# Side-chain edits in a minibinder against a bacterial PH domain-containing protein

A glutamate on a loop marked the binding site of the target, a bacterial PH domain-containing protein, placing a negative charge beside a hydrophobic patch. Against this surface lay a 64-residue minibinder that engaged it through two helices.

Target sequence: MSNAVEISEPAALEIENWLRSLKNTVKVKNVERDPIFQKMDVDLIWTTKKDSYKIEIKADQWHKTGNFFFETLSNEEKKTPGCFMYTEADLLFYYFVEMKRLYILPMPQTRKWFLSKKAKFKERATTTPVNGGYYTTVGKLVPIDLVLREVRSVKQVQLQ

Starting binder sequence: NKEEKLEEIKEYVKESLKFLKKLINHLISKDKSIGDKKREEIKEFIKEQFTAMVKRVSRMLKKL

Modelled complex:
Amino acid sequence: MSNAVEISEPAALEIENWLRSLKNTVKVKNVERDPIFQKMDVDLIWTTKKDSYKIEIKADQWHKTGNFFFETLSNEEKKTPGCFMYTEADLLFYYFVEMKRLYILPMPQTRKWFLSKKAKFKERATTTPVNGGYYTTVGKLVPIDLVLREVRSVKQVQLQ
Amino acid sequence: NKEEKLEEIKEYVKESLKFLKKLINHLISKDKSIGDKKREEIKEFIKEQFTAMVKRVSRMLKKL
């Protein structure tokens, strides 16, 4: 049983530790629980010597599908935009937790690419139970290899 | 090419200003759950983000 909540906090910690290990890093601020940044779908602020990056983390345990799952609706009944569509982040850190493989996707360039394809990616709805209810998330299965070929400046990192 | 790079700069600035606008709106919202210390932290963060944006645009322009 996939449980996105159970894997997201360890994923954020692993990514924070990796970012703090980089020589160019000045600071990493975790804003996951800050309501202001939650409204903008930003999890981390990574400050380097030359730049500041807003980061959204997507943790995924299904590396063998060969796909990213880009969430287009976070609540199907209310038609709330999914994090991929709404995030104000500069970088989407798409982290496959079991492989410890991180894909760093530049935003909004990846979103613009996704919207411009007009190809019919497979759609998938996922219902997530949480205490006090649950919600239905809708997203597209987007082949990783296709993104790597067509979106410039995607980076891959193997964590320990 | 040059035109592709200029579009990149335009998009970066557009998205950066959209983000900063949302932060500024939180400052003026009069949401009483946001205390004075938090408001000062947001002001400082906005200043840092403007500075970072200007520096990055400058570097992007030099690559033209």

The glutamate was target E88. From the binder's first helix, K18 and K22 formed salt bridges with it, while E15 brought a like charge close. Target I36, F37, M40 and I45 made up the hydrophobic patch, and the binder's second helix ran on past target D51 and S52. All structures and binding changes described here were computed predictions, and none was measured in a laboratory. Each round edited the best design so far, called the reference, and was judged against it.

Round 1. K22F+H26A was predicted to diminish binding. In the first helix, K22 had rested against target M40 and paired with E88, while H26 had covered target I36. The variant had no reliable placement on the target. Phenylalanine cannot form a salt bridge and alanine offers little surface, so either edit could have been responsible.

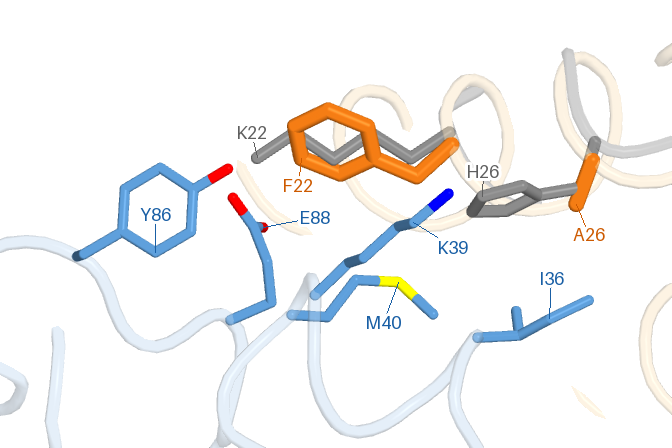
K22F+H26A near target I36, M40 and E88, with old side chains in gray, new ones in orange and target residues in blue. In every panel, a dashed line is a polar contact in that particular model; the text goes by what most predictions agree on, which may be fewer bonds.

Round 2. E8L+K38T+R56G sharply diminished predicted binding. Binder E8, in the first helix, had lacked a steady partner; in the second, K38 had paired with target D34, and R56 had grazed target D51 and Y53. No dependable complex emerged. The lost charges may have mattered, as may glycine's tendency to loosen a helix.

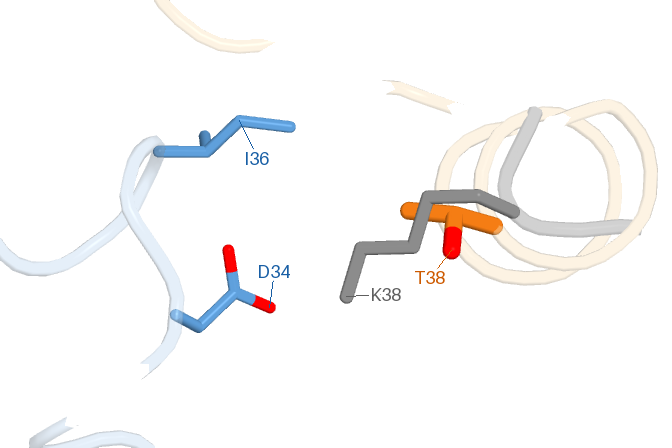
K38T, overlaid on the reference pose, near target D34 and I36.

Round 3. With F19W+H26L, binding was expected to diminish. Binder F19 had sat among target F37, M40 and K54, with H26 farther along the first helix against target I36. Tryptophan may have been too bulky for that space, but the variant's position was uncertain and the leucine's effect could not be separated.

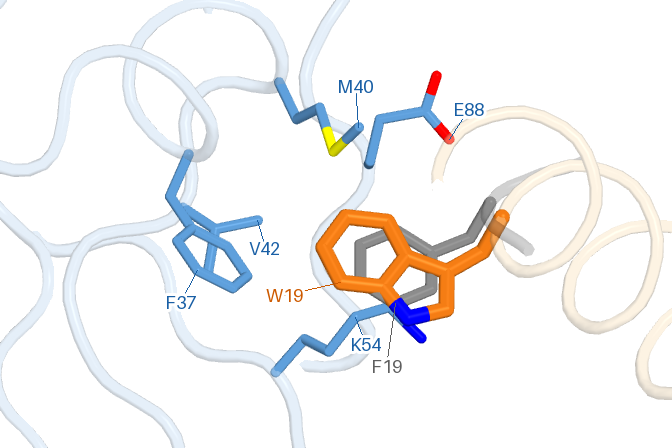
F19W among target F37, M40, V42, K54 and E88.

Round 4. E7L+E48R was predicted to diminish binding greatly. Binder E7 had made no consistent contact, and E48, in the second helix, had only brushed target K27. An arginine there might repel that lysine, but such sparse contacts did not explain so large a loss, and the variant gave no trustworthy structure to inspect.

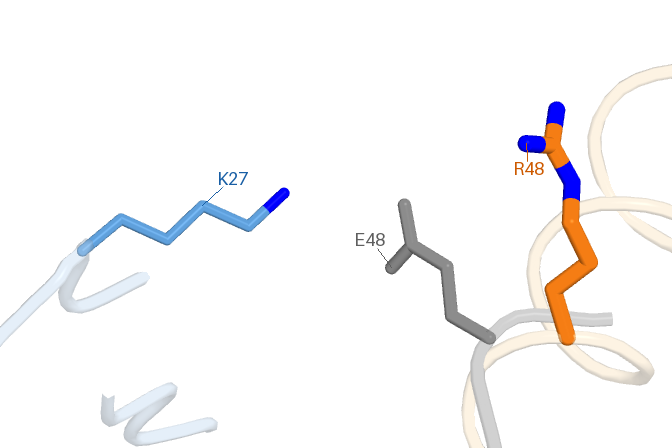
E48R beside target K27, superimposed on the reference pose.

Round 5. For K18H+F19R, computed binding diminished steeply. These first-helix neighbours had supplied a salt bridge to target E88 and a ring against target F37, M40 and K54. The new contacts could not be established. Plausibly, the mostly neutral histidine weakened the ion pair, while arginine brought a charge into a largely nonpolar space beside a lysine.

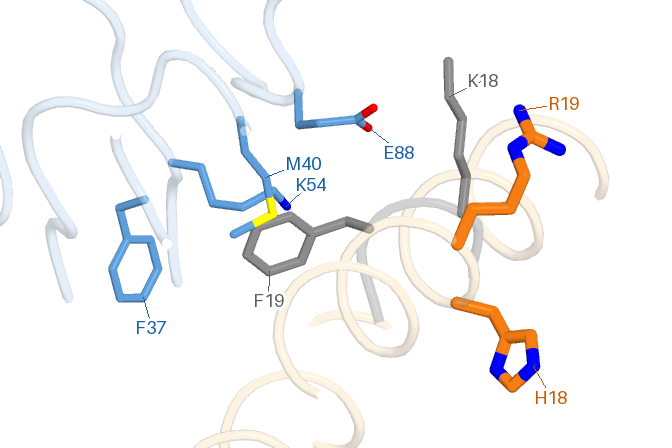
K18H+F19R on the reference pose, with target F37, M40, K54 and E88.

Round 6. E15F+A52H was predicted to boost binding, and the variant became the reference. In the first helix, F15 kept the contact with target P108 and lay against E88 and A89, replacing a likely charge repulsion with packing. In the second, H52 reached target D51 and S52, where alanine had scarcely met the serine. Either edit, or both, could have produced the gain.

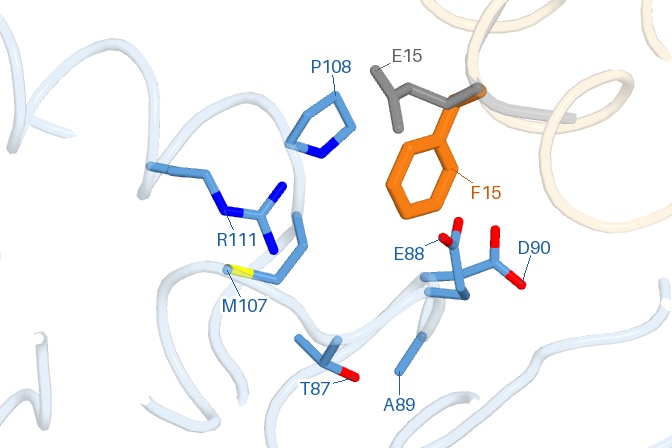
E15F with surrounding target residues, including E88, A89 and P108.

Round 7. F45R+R59P greatly diminished modelled binding. Both edits fell in the second helix, where F45 had leaned on target F37 and I45, and R59 had paired with target D51. The binder could no longer be placed reliably. Arginine probably suited the hydrophobic patch poorly, while proline removed a charge and may have distorted the helix.

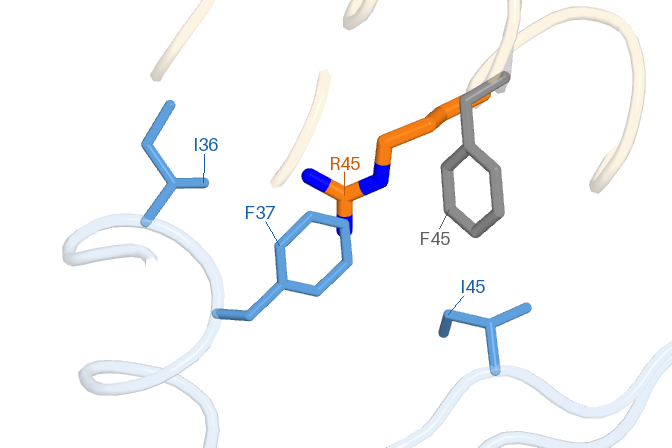
F45R, laid over the reference pose, near target I36, F37 and I45.

Round 8. The single edit H52F boosted predicted binding and was carried forward. Like histidine, phenylalanine lay against target D51 and S52, but it also reached T47 and K50. The larger, less polar ring apparently covered more of these strands and their connecting loop, where even polar residues offer carbon atoms for packing.

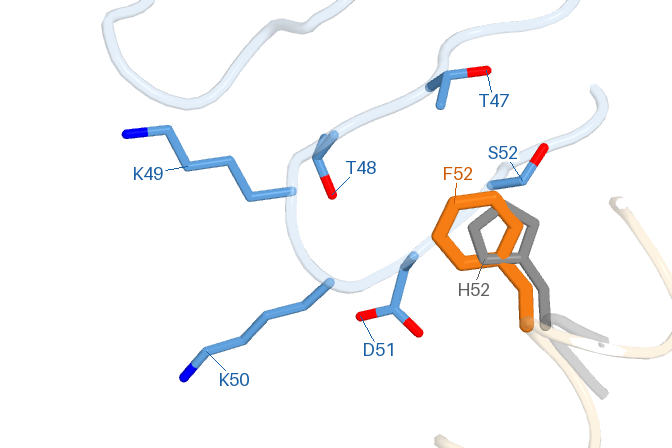
H52F beside the target segment from T47 to S52.

Round 9. Q49Y was expected to diminish binding substantially. The second-helix glutamine had hydrogen-bonded to target S52; tyrosine instead rested against that serine and bonded to target K54. Elsewhere, binder E7 gained a salt bridge with target K112, and binder I34 lost contact with target I36. The bulky ring may have shifted the whole binder, at a cost that its new contacts did not repay.

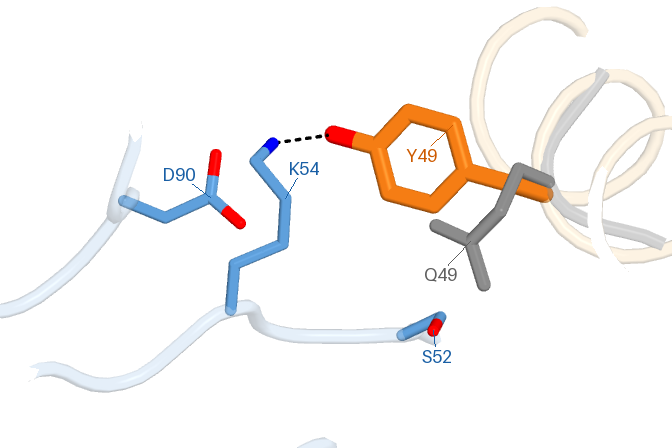
Q49Y with target S52, K54 and D90.

Round 10. Under K18Y+F19Y+R56Y, predicted binding diminished severely. Binder K18 and R56 had formed salt bridges from different helices to target E88 and D51, respectively, and F19 had nestled against target M40, K54 and E88. The resulting arrangement was uncertain. Losing positive charge and burying a hydroxyl at position 19 were both possible causes.

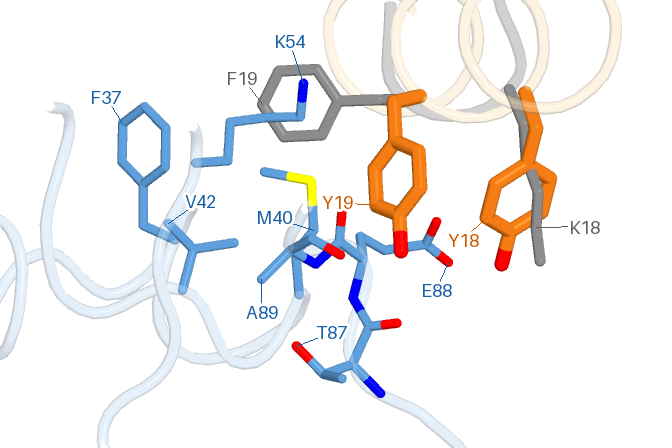
K18Y+F19Y, overlaid on the reference pose, near target F37, M40, K54 and E88.

Round 11. F52Y was predicted to diminish binding sharply. The binder's phenylalanine had fitted against target T47, K50, D51 and S52, whereas the tyrosine variant found no convincing placement. Since the side chains differ only by a hydroxyl, the site probably lacked either room or a hydrogen-bond partner at the ring's tip.

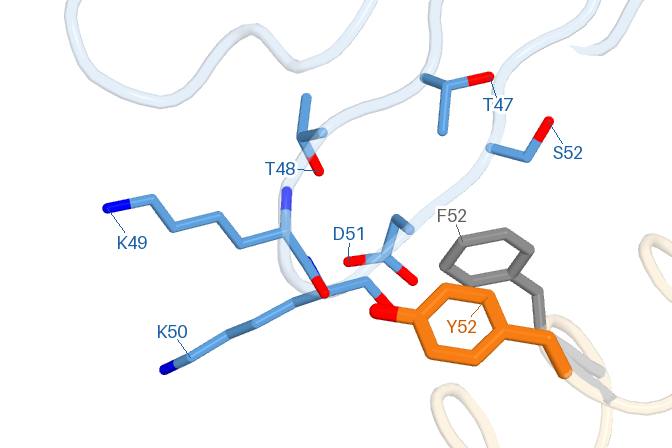
F52Y on the reference pose, alongside target residues T47 to S52.

Round 12. After R59T, computed binding was greatly diminished. Near the end of the second helix, arginine had formed a salt bridge with target D51, and without it the complex was poorly defined. Threonine is short, neutral and less favourable in helices, so reach, charge or helix stability could each have contributed.

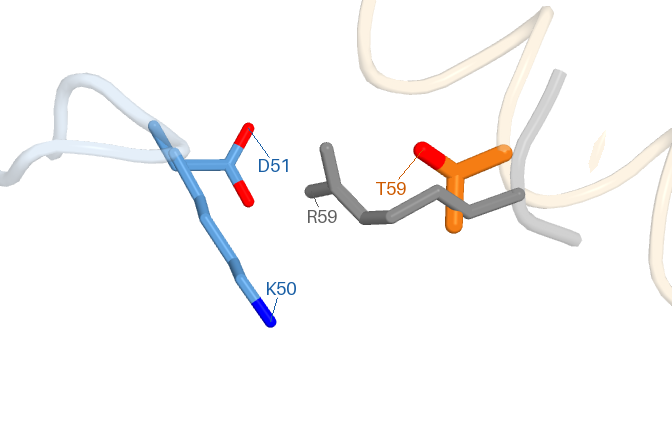
R59T near target K50 and D51.

Round 13. H26F+E48W+R59K strongly diminished predicted binding. Binder H26 had touched target I36, while in this reference E48 and R59 paired with target K27 and D51. The variant's contacts remained unresolved. Tryptophan removed the negative charge, and lysine, though positive, may not have matched arginine's reach, but no single edit could be blamed.

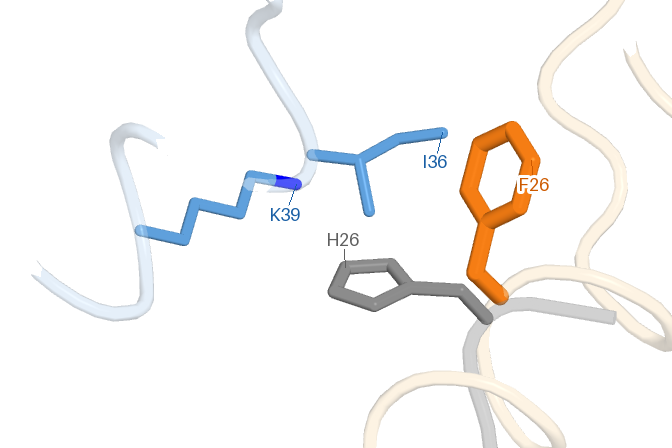
H26F beside target I36 and K39.

Round 14. With F15D+F52A, binding was predicted to diminish by a wide margin. D15 only skimmed target P108, where the ring had covered E88, A89 and P108, and A52 retained just a glancing contact with target S52. Binder I34 also left target I36. Stripping packing from both helices offered a likely explanation.

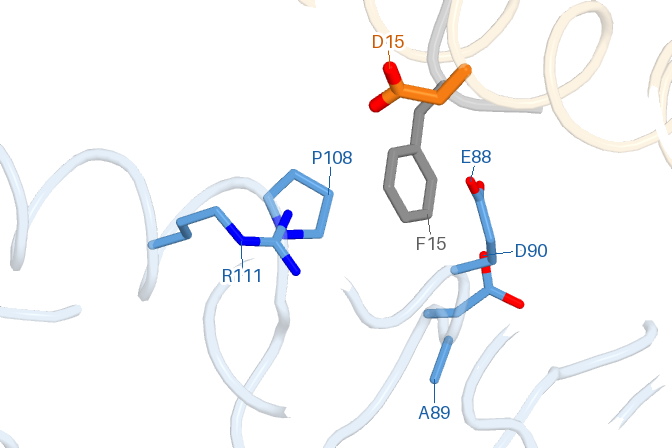
F15D with target E88, A89, D90, P108 and R111.

Round 15. H26V+F45I+S58K was predicted to boost binding, and all three edits entered the reference. V26 preserved the contact with target I36. Binder I45 held on to target F37 and I45 and added K29, while position 58 had no steady partner before or after. Along the first helix, E8 met target Q109, E11 met target P108, and F15 exchanged target A89 and P108 for R111, although K18 lost its salt bridge to target E88. The gain may therefore have reflected a reseating of the binder as a whole.

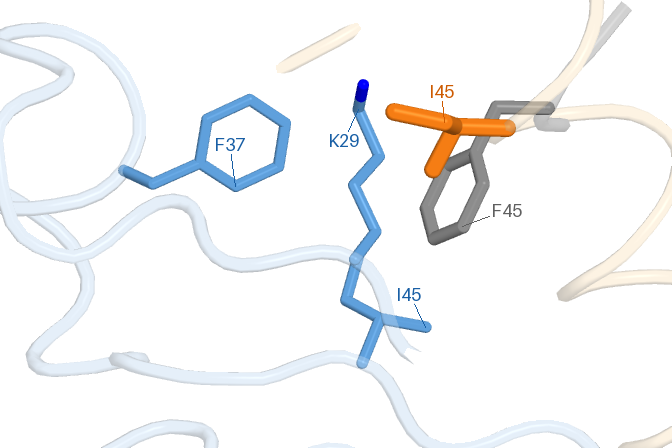
Binder edit F45I against target K29, F37 and I45.

Round 16. L23W+F52H+R56W left modelled binding much diminished. Binder L23 had lain against target F37 and M40. R56 had bridged target D51 and D90, bonded to the S52 backbone and rested on Y53, a network that tryptophan was unlikely to reproduce. No reliable structure resulted, and crowding at binder position 23 or the return to the less favoured H52 may have added to the loss.

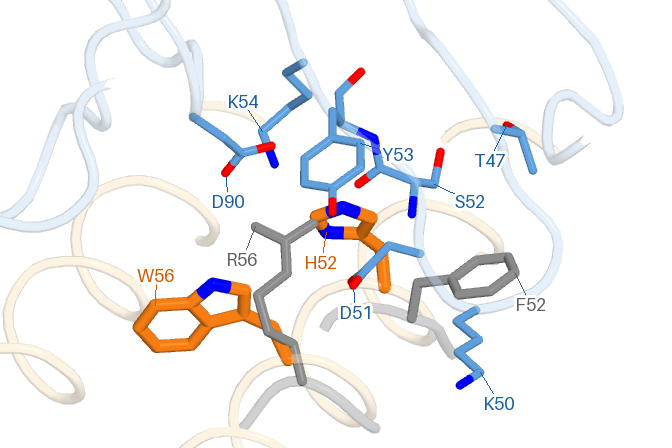
F52H+R56W, superimposed on the reference pose, near target T47, D51, S52, Y53 and D90.

Round 17. For F15D+K22R, the prediction was diminished binding. R22 kept lysine's contacts with target M40 and E88 and added a hydrogen bond to Y86. D15, however, gave up the ring's packing against target E88 and R111, and binder E8 and E11 parted from target R152 and P108, respectively. These first-helix losses probably outweighed any benefit from arginine, which was not tested alone.

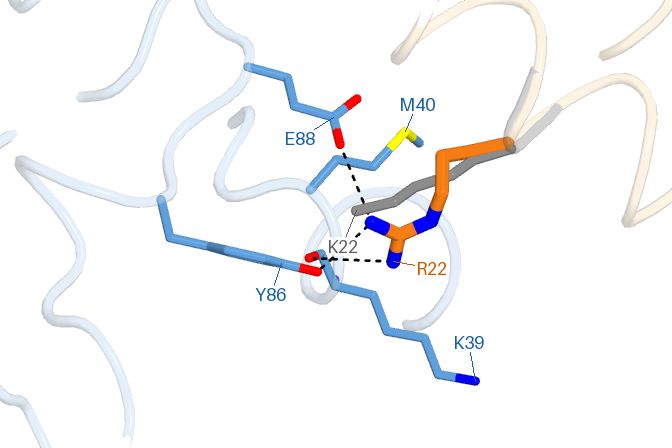
K22R among target K39, M40, Y86 and E88.

Round 18. F15E+I45F+F52M was expected to diminish binding. E15 again placed a negative charge near target E88, F45 did not reach target K29, and M52 missed target T47. Binder K18 regained its salt bridge with target E88, but E8 lost target Q109 and R152, and F19 lost target V42. Repulsion and thinner packing seemed the likeliest causes, although their shares were unknown.

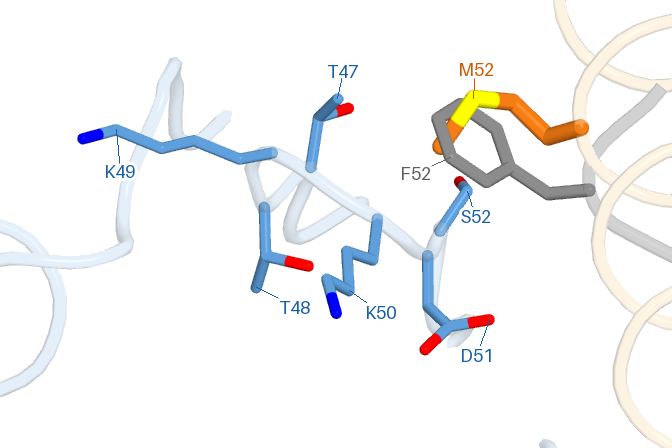
F52M beside target residues T47 to S52.

The best design overall came from round 15. It carried E15F+H26V+F45I+A52F+S58K relative to the start and was predicted to bind far better, with a confidently modelled interface.

Final binder sequence: NKEEKLEEIKEYVKFSLKFLKKLINVLISKDKSIGDKKREEIKEIIKEQFTFMVKRVKRMLKKL

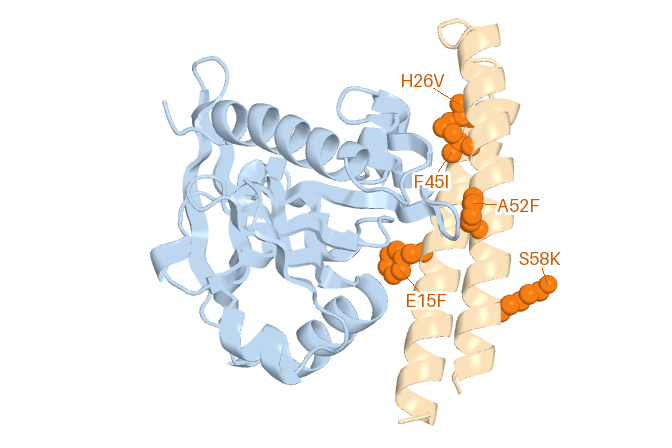
The final complex, with the target in pale blue, the binder in pale orange and side chains that differ from the start as orange spheres.

Taken together, the predictions favoured a hydrophobic centre flanked by phenylalanines. Binder F19, L23, V26 and I45 covered the patch formed by target I36, F37, M40, V42 and I45. On one flank, phenylalanine at binder position 15 lay against target E88 and R111, and designs carrying an acid there fared worse, though always alongside other edits. On the other, binder position 52 gave the clearest evidence, since single edits put phenylalanine ahead of both histidine and tyrosine.

Around this centre, the predictions favoured complementary polar groups: binder K22 facing target E88, R56 facing D51 and D90, R59 facing D51, and K38 facing D34, with binder Q49 hydrogen-bonding to target S52 and K54. Binder E41 and E48 met target K29 and K27, while glutamates early in the first helix met target R111, K112 and R152. The edits most clearly to avoid were tyrosine at binder position 49 or 52 and threonine at 59. Combined edits also argued, less directly, against arginine or tryptophan in the hydrophobic centre and against trading salt bridges for aromatic bulk.